Biochemist: The target is Protein C10 from Anaeramoeba flamelloides: MTQIPELSEEKALEAIKEVIAQFDLTENEEKMKVAKEEAGSDLQKMLQIVMPVAIEIQKPIAKKYGFTEDQLGLTQFTMAIKKWEATNEEIKKYGNQLKAKYMPKMN

The starting binder is a nanobody: QVQLVESGGGLVQAGDSLRLSCAASGRTSSAYTAGWFRQALGKEREFVAVINALYDFTYYTDSVKGRFTISRDNAKNTVYLQMNSLKPEDTAVYYCARSDKAYIPNTSNPDEYDYWGQGTQVTVSS

Backbone model:
Amino acid sequence: MTQIPELSEEKALEAIKEVIAQFDLTENEEKMKVAKEEAGSDLQKMLQIVMPVAIEIQKPIAKKYGFTEDQLGLTQFTMAIKKWEATNEEIKKYGNQLKAKYMPKMN
Amino acid sequence: QVQLVESGGGLVQAGDSLRLSCAASGRTSSAYTAGWFRQALGKEREFVAVINALYDFTYYTDSVKGRFTISRDNAKNTVYLQMNSLKPEDTAVYYCARSDKAYIPNTSNPDEYDYWGQGTQVTVSS
């Protein structure tokens, strides 16, 4: 029996909005900009340089919503939100905005 | 807890295509990292390709970039490796691997993967 925390649809929407708001803070925008400049368009460097910064920005929000403040908790937090994307277009839209914060452009 | 079974290997001619499949069974999650590795006779196992199912990215070793494509079908719990324009140098036993972790910063390191298939032989004749 798993004990993974869950989020209601309402809480998932609130949570992803708060995550995006954290990325929009000036200090976090600058951290992400510096990391992306260092990584360039290299996906392996994105995983090693950009993703750790993005993870640290999200951890406090995951903790607020009842998930452990570590990589496992953030993974479960992300899954708890993403499960609503199939049936909630607003959550899906915010999910795409979040992905755009750290994913390199495909080409 | 997770079992991986490769299929689709065989003997082909240079320039041919093959599609390898890696079916996962057991307790699976939609948040995983899956990869393909290969081992030629007398050589160390080397990284070929990786796909991350949570963040939807892929990465390839340079020698296969543009020729090989990793993909997934979550409904079938299966990961694929489409191999086009095969060369004799691609001859190897191909292994699929999966990690319990949804995020791995060093995807080329086989020690990051918890589950391995038994391998499928690909032989490319000139």

Where does it sit?

Structural biologist: On a largely helical surface, where its CDR loops meet nonpolar target residues such as L47, M51 and M79, and polar ones such as Q44 and Q71. Numbering is sequential along each chain, not an antibody scheme. All structures and binding outcomes here are computed, not measured.

Biochemist: Each round edits the best design so far, the template. Is I104V, in CDR3, favourable or unfavourable for binding?

Structural biologist: Neither; it is predicted to be neutral, so the template stays. Isoleucine only grazes target L47, and the shorter valine has no lasting contact, suggesting this side chain contributes little.

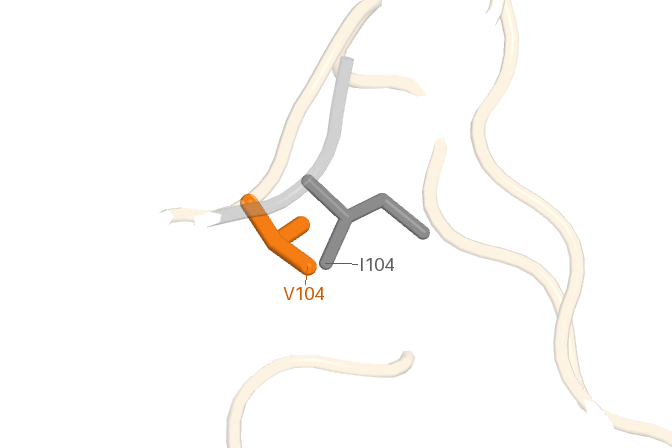
The I104V edit, with the old side chain gray and the new one orange; target residues, blue in close-ups, are too distant to appear here. Here and below, any dashes link polar atoms that lie close in one sampled model; the text follows the consensus of the predictions, so the two can differ.

Biochemist: Where does Y103R, in CDR3, stand relative to the template?

Structural biologist: Far behind in predicted binding. The tyrosine lies against target L47, M51, I55 and Q71 and hydrogen-bonds to the L47 backbone. The arginine variant cannot be placed reliably, perhaps because a charge suits this mostly nonpolar patch poorly.

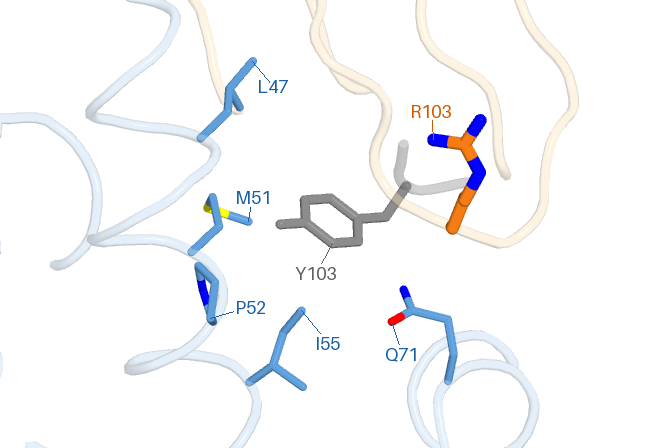
Y103R with target L47, M51, P52, I55 and Q71.

Biochemist: I'm deciding whether to order F57D, in CDR2. Does it bind better or worse?

Structural biologist: Worse; predicted binding drops. Phenylalanine rests on target L47 and M103, greasy partners that a short, charged aspartate probably cannot cover. No dependable binding geometry emerges for the variant.

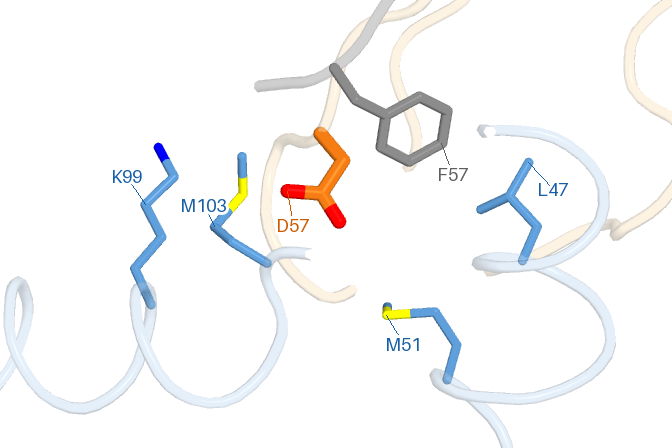
F57D with target L47, M51, K99 and M103.

Biochemist: Are S29E in CDR1 and K101N in CDR3 together favourable or unfavourable?

Structural biologist: Strongly favourable in the prediction, and both enter the template. Binder residue 29 trades a faint touch on target M79 for faint ones on M1 and I4. Binder K101 has no stable partner, whereas N101 hydrogen-bonds to target T75. The nanobody also shifts: its A102 backbone bonds to target T75, its Y55 reaches target K99, and its Y103 leaves target L47 and gains L74. The new hydrogen bonds may explain the gain, but neither edit is tested alone.

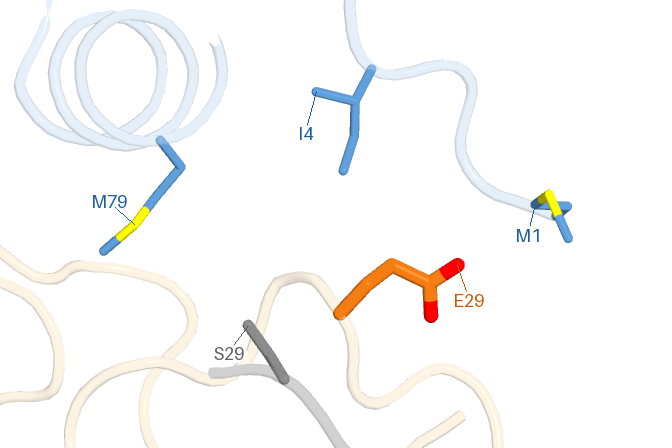
S29E with target M1, I4 and M79.

Biochemist: Where does N101H stand against that template?

Structural biologist: Far behind, as modelled. Histidine leans on target Q71 instead of bonding to T75, and binder Y103 loses its packing against target L74 and T75. The compact amide seems to fit here in a way the ring does not.

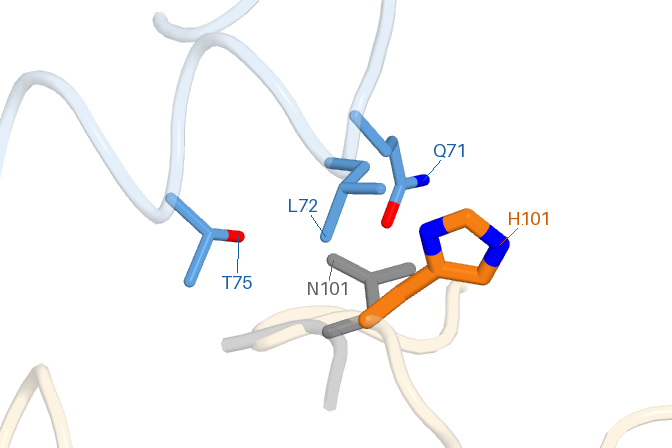
N101H with target Q71, L72 and T75.

Biochemist: Would P105T, in CDR3, bind better or worse?

Structural biologist: Better; predicted binding improves, and the edit is kept. Threonine sits against target M51 and P52 just as proline does, while binder F57 gains target M51. Releasing proline's backbone constraint may let the loop settle, though the contacts explain little.

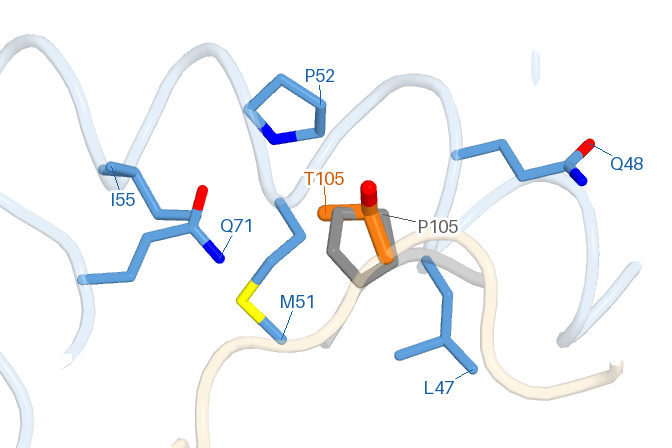
P105T with target L47, Q48, M51, P52, I55 and Q71.

Biochemist: Is A31L in CDR1 with D100S in CDR3 favourable or unfavourable?

Structural biologist: Neither; the pair is computed to be neutral and is not kept. Leucine loses alanine's contact with target M79, while binder Y32 picks up target M79 and T75, possibly compensating. Serine, like the aspartate it replaces, only skims target L72 and T75.

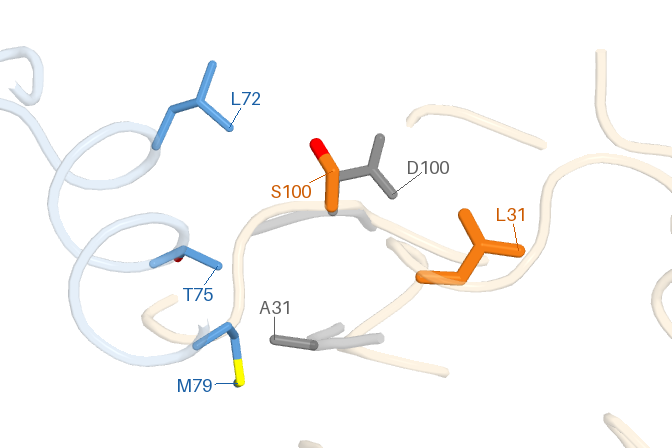
A31L and D100S with target L72, T75 and M79.

Biochemist: Where does Y59W in CDR2, paired with D100E, stand?

Structural biologist: Level in predicted binding, so the template holds. Tryptophan keeps tyrosine's packing against target Q44 but loses the hydrogen bond to it. Glutamate remains at the fringe of target L72 and T75, apparently gaining nothing from its extra length.

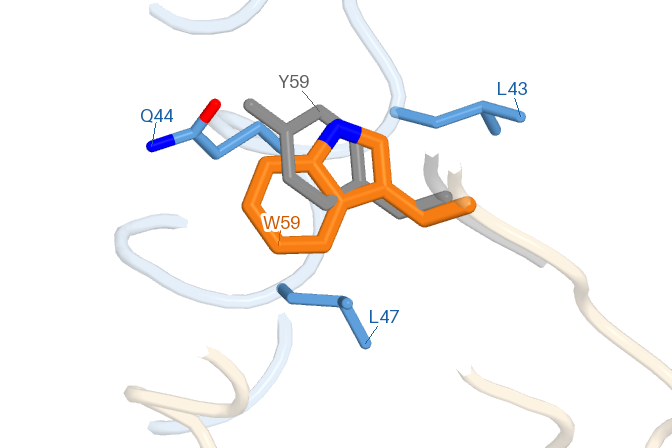
Y59W with target L43, Q44 and L47.

Biochemist: If I order Y59F alone, should I expect better or worse binding?

Structural biologist: Neither; it is predicted to be about the same, and tyrosine stays. Removing the hydroxyl removes the hydrogen bond to target Q44 while the ring still packs there, so that bond appears dispensable.

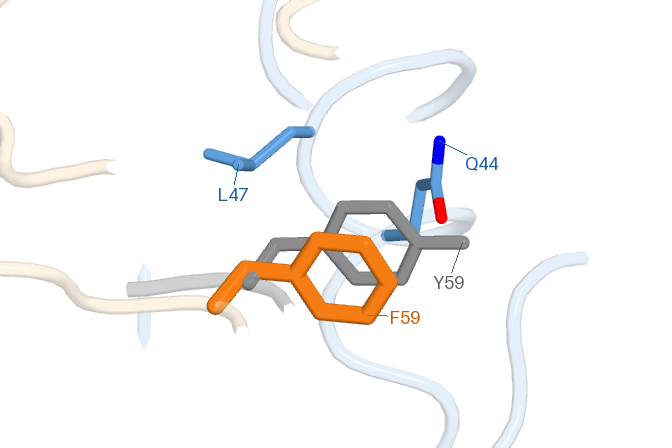
Y59F with target Q44 and L47.

Biochemist: Is Y55W in CDR2 with Y103F favourable or unfavourable?

Structural biologist: Neutral in the prediction, so neither is adopted. Binder Y55 touches target K99 and Y102; tryptophan adds target T78, L98 and a backbone hydrogen bond with K99. Binder F103 loses tyrosine's hydrogen bond to target T78 but keeps its packing and adds target Y102. Meanwhile binder F57 loses target M46, M51 and Y102, so gains and losses may cancel.

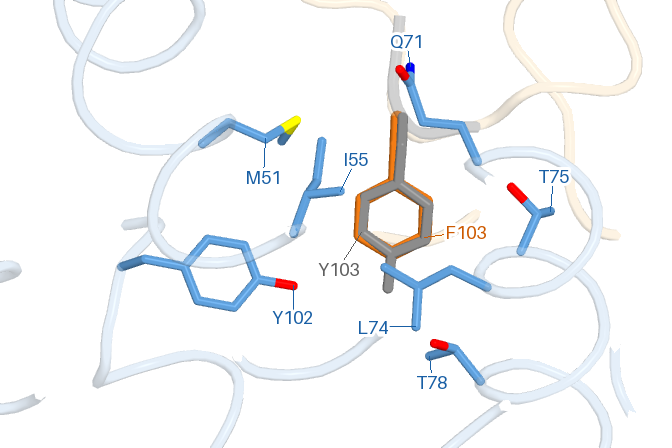
Y103F with target M51, I55, Q71, L74, T75, T78 and Y102.

Biochemist: Where does Y103A stand?

Structural biologist: Far behind the template, by prediction. The tyrosine nestles among target M51, I55, Q71, L74 and T75, hydrogen-bonding to T78 and, through its backbone, to Q71. With alanine there is no trustworthy placement; a methyl group presumably leaves the ring's space unfilled.

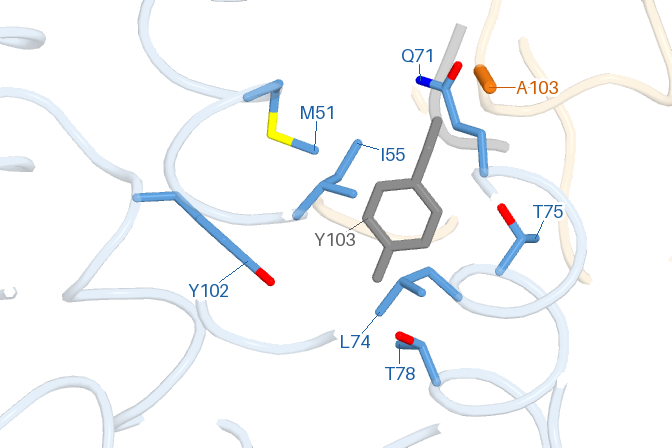
Y103A with target M51, I55, Q71, L74, T75, T78 and Y102.

Biochemist: Does L54E, in CDR2, bind better or worse?

Structural biologist: Worse; modelled binding drops. Leucine covers target T78 and M79, whereas glutamate turns to salt bridges with target K82 and K99. Binder T105 also loses target M51. Charged groups are costly to pull from water, so the bridges probably fail to repay the lost nonpolar packing.

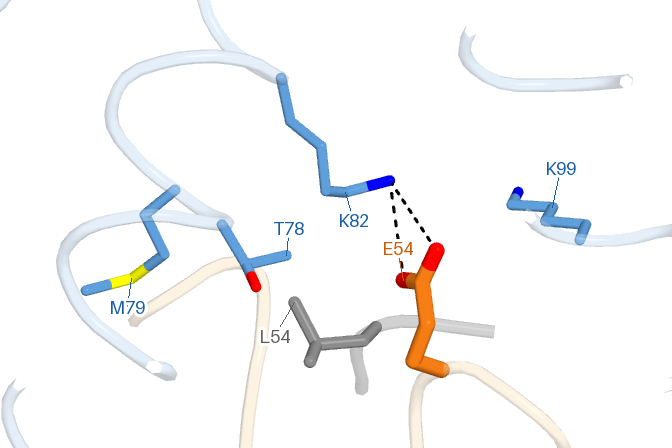
L54E with target T78, M79, K82 and K99.

Biochemist: Is N106S, in CDR3, favourable or unfavourable?

Structural biologist: Unfavourable, as computed. Asparagine just brushes target Q48, and serine has no persistent contact. Although binder D56 gains a salt bridge to target K99, binder F57 loses target M51 and Y102, and binder Y103 stops packing against target Q71. The asparagine may help indirectly by shaping the loop.

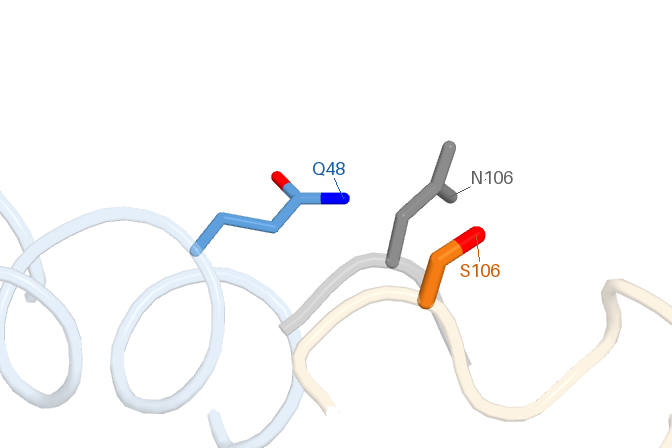
N106S with target Q48.

Biochemist: Where does F57E with I104K stand?

Structural biologist: Far behind in predicted binding. The phenylalanine spans target M46, M51, Y102 and M103, of which glutamate retains only M103. Lysine, like isoleucine, hardly reaches the target, and binder Y103 loses its backbone bond to target Q71. Replacing the ring with an acid echoes F57D, but the lysine may share the blame.

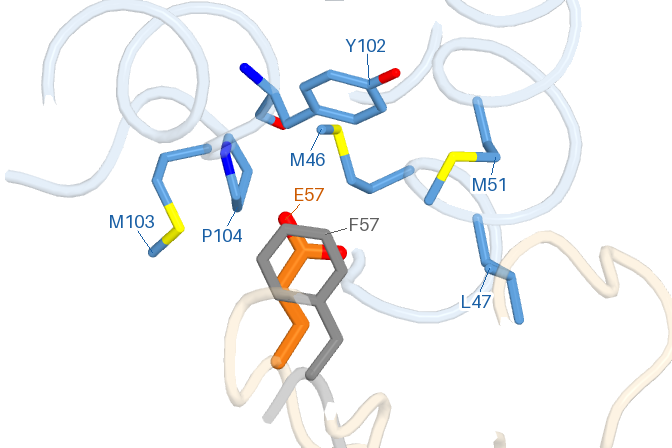
F57E with target M46, L47, M51, Y102, M103 and P104.

Biochemist: I'm considering Y55F. Better or worse than the template?

Structural biologist: Better; binding is expected to improve, and this becomes the template. The ring keeps target Y102 and exchanges target K99 for M51, plausibly because without a hydroxyl it suits more nonpolar surroundings. Binder E29 now rests on target I4, and binder F57 gains target L43 while leaving M46, M51 and Y102.

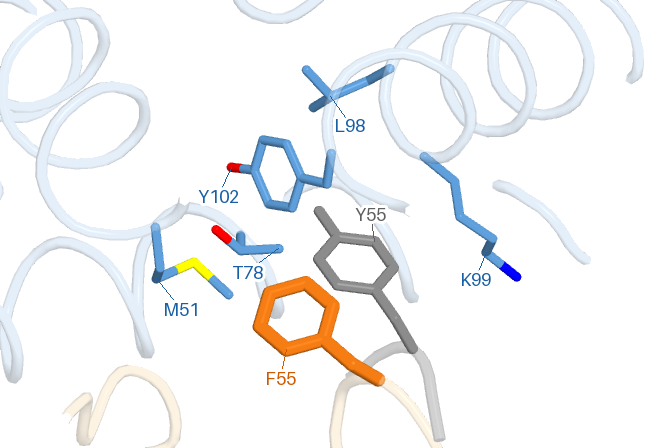
Y55F with target M51, T78, L98, K99 and Y102.

Biochemist: Is S30T, in CDR1, favourable or unfavourable?

Structural biologist: Unfavourable in the prediction, so serine stays. Both side chains merely graze target M79, but binder E29 loses its packing with target I4. The added methyl may nudge the loop, though the contacts offer no firm explanation.

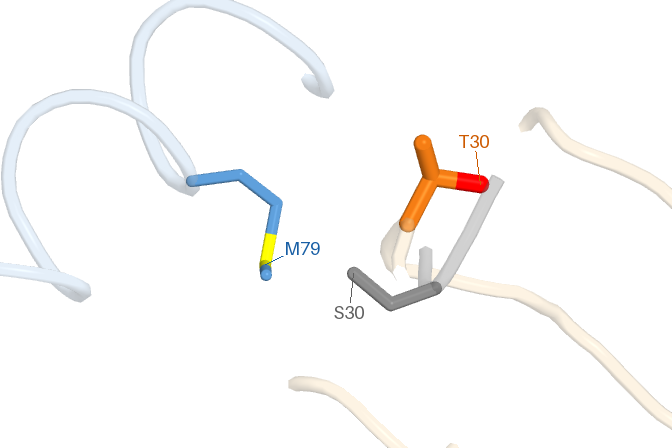
S30T with target M79.

Biochemist: Which design comes out best overall?

Structural biologist: The one carrying S29E, Y55F, K101N and P105T. Its predicted binding is far better than the starting design's, and its interface is modelled with confidence: QVQLVESGGGLVQAGDSLRLSCAASGRTESAYTAGWFRQALGKEREFVAVINALFDFTYYTDSVKGRFTISRDNAKNTVYLQMNSLKPEDTAVYYCARSDNAYITNTSNPDEYDYWGQGTQVTVSS

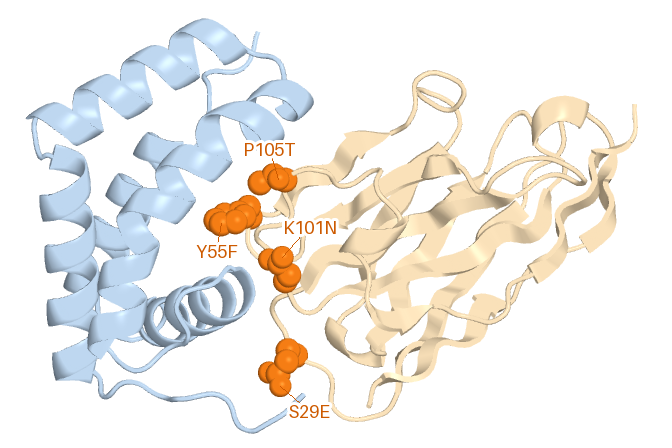
The whole final complex, with the target pale blue, the binder pale orange and side chains that differ from the start as orange spheres.

Biochemist: What does this target want from a binder?

Structural biologist: The predictions favour an aromatic ring at binder position 103, seated among target M51, I55, L74 and their neighbours. Tyrosine serves, and phenylalanine looks tolerated, at least alongside Y55W. In CDR2 they favour nonpolar side chains: L54 on target T78 and M79, F55 on target M51 and Y102, and F57 on target L43 and L47.

In CDR3 they favour threonine over proline at 105 and asparagine at 101 and 106. Binder N101's gain over lysine cannot be separated from S29E, and in the best design it lies against target Q71 while the binder's A102 backbone bonds to target T75. Binder position 59 accepts each aromatic tried, and 100 appears permissive in paired edits.

They argue against acids at binder positions 54 and 57, arginine or alanine at 103, and histidine at 101. Even mild edits at the rim, such as S30T and N106S, can lower predicted binding, so a light contact does not mean a position is free to change.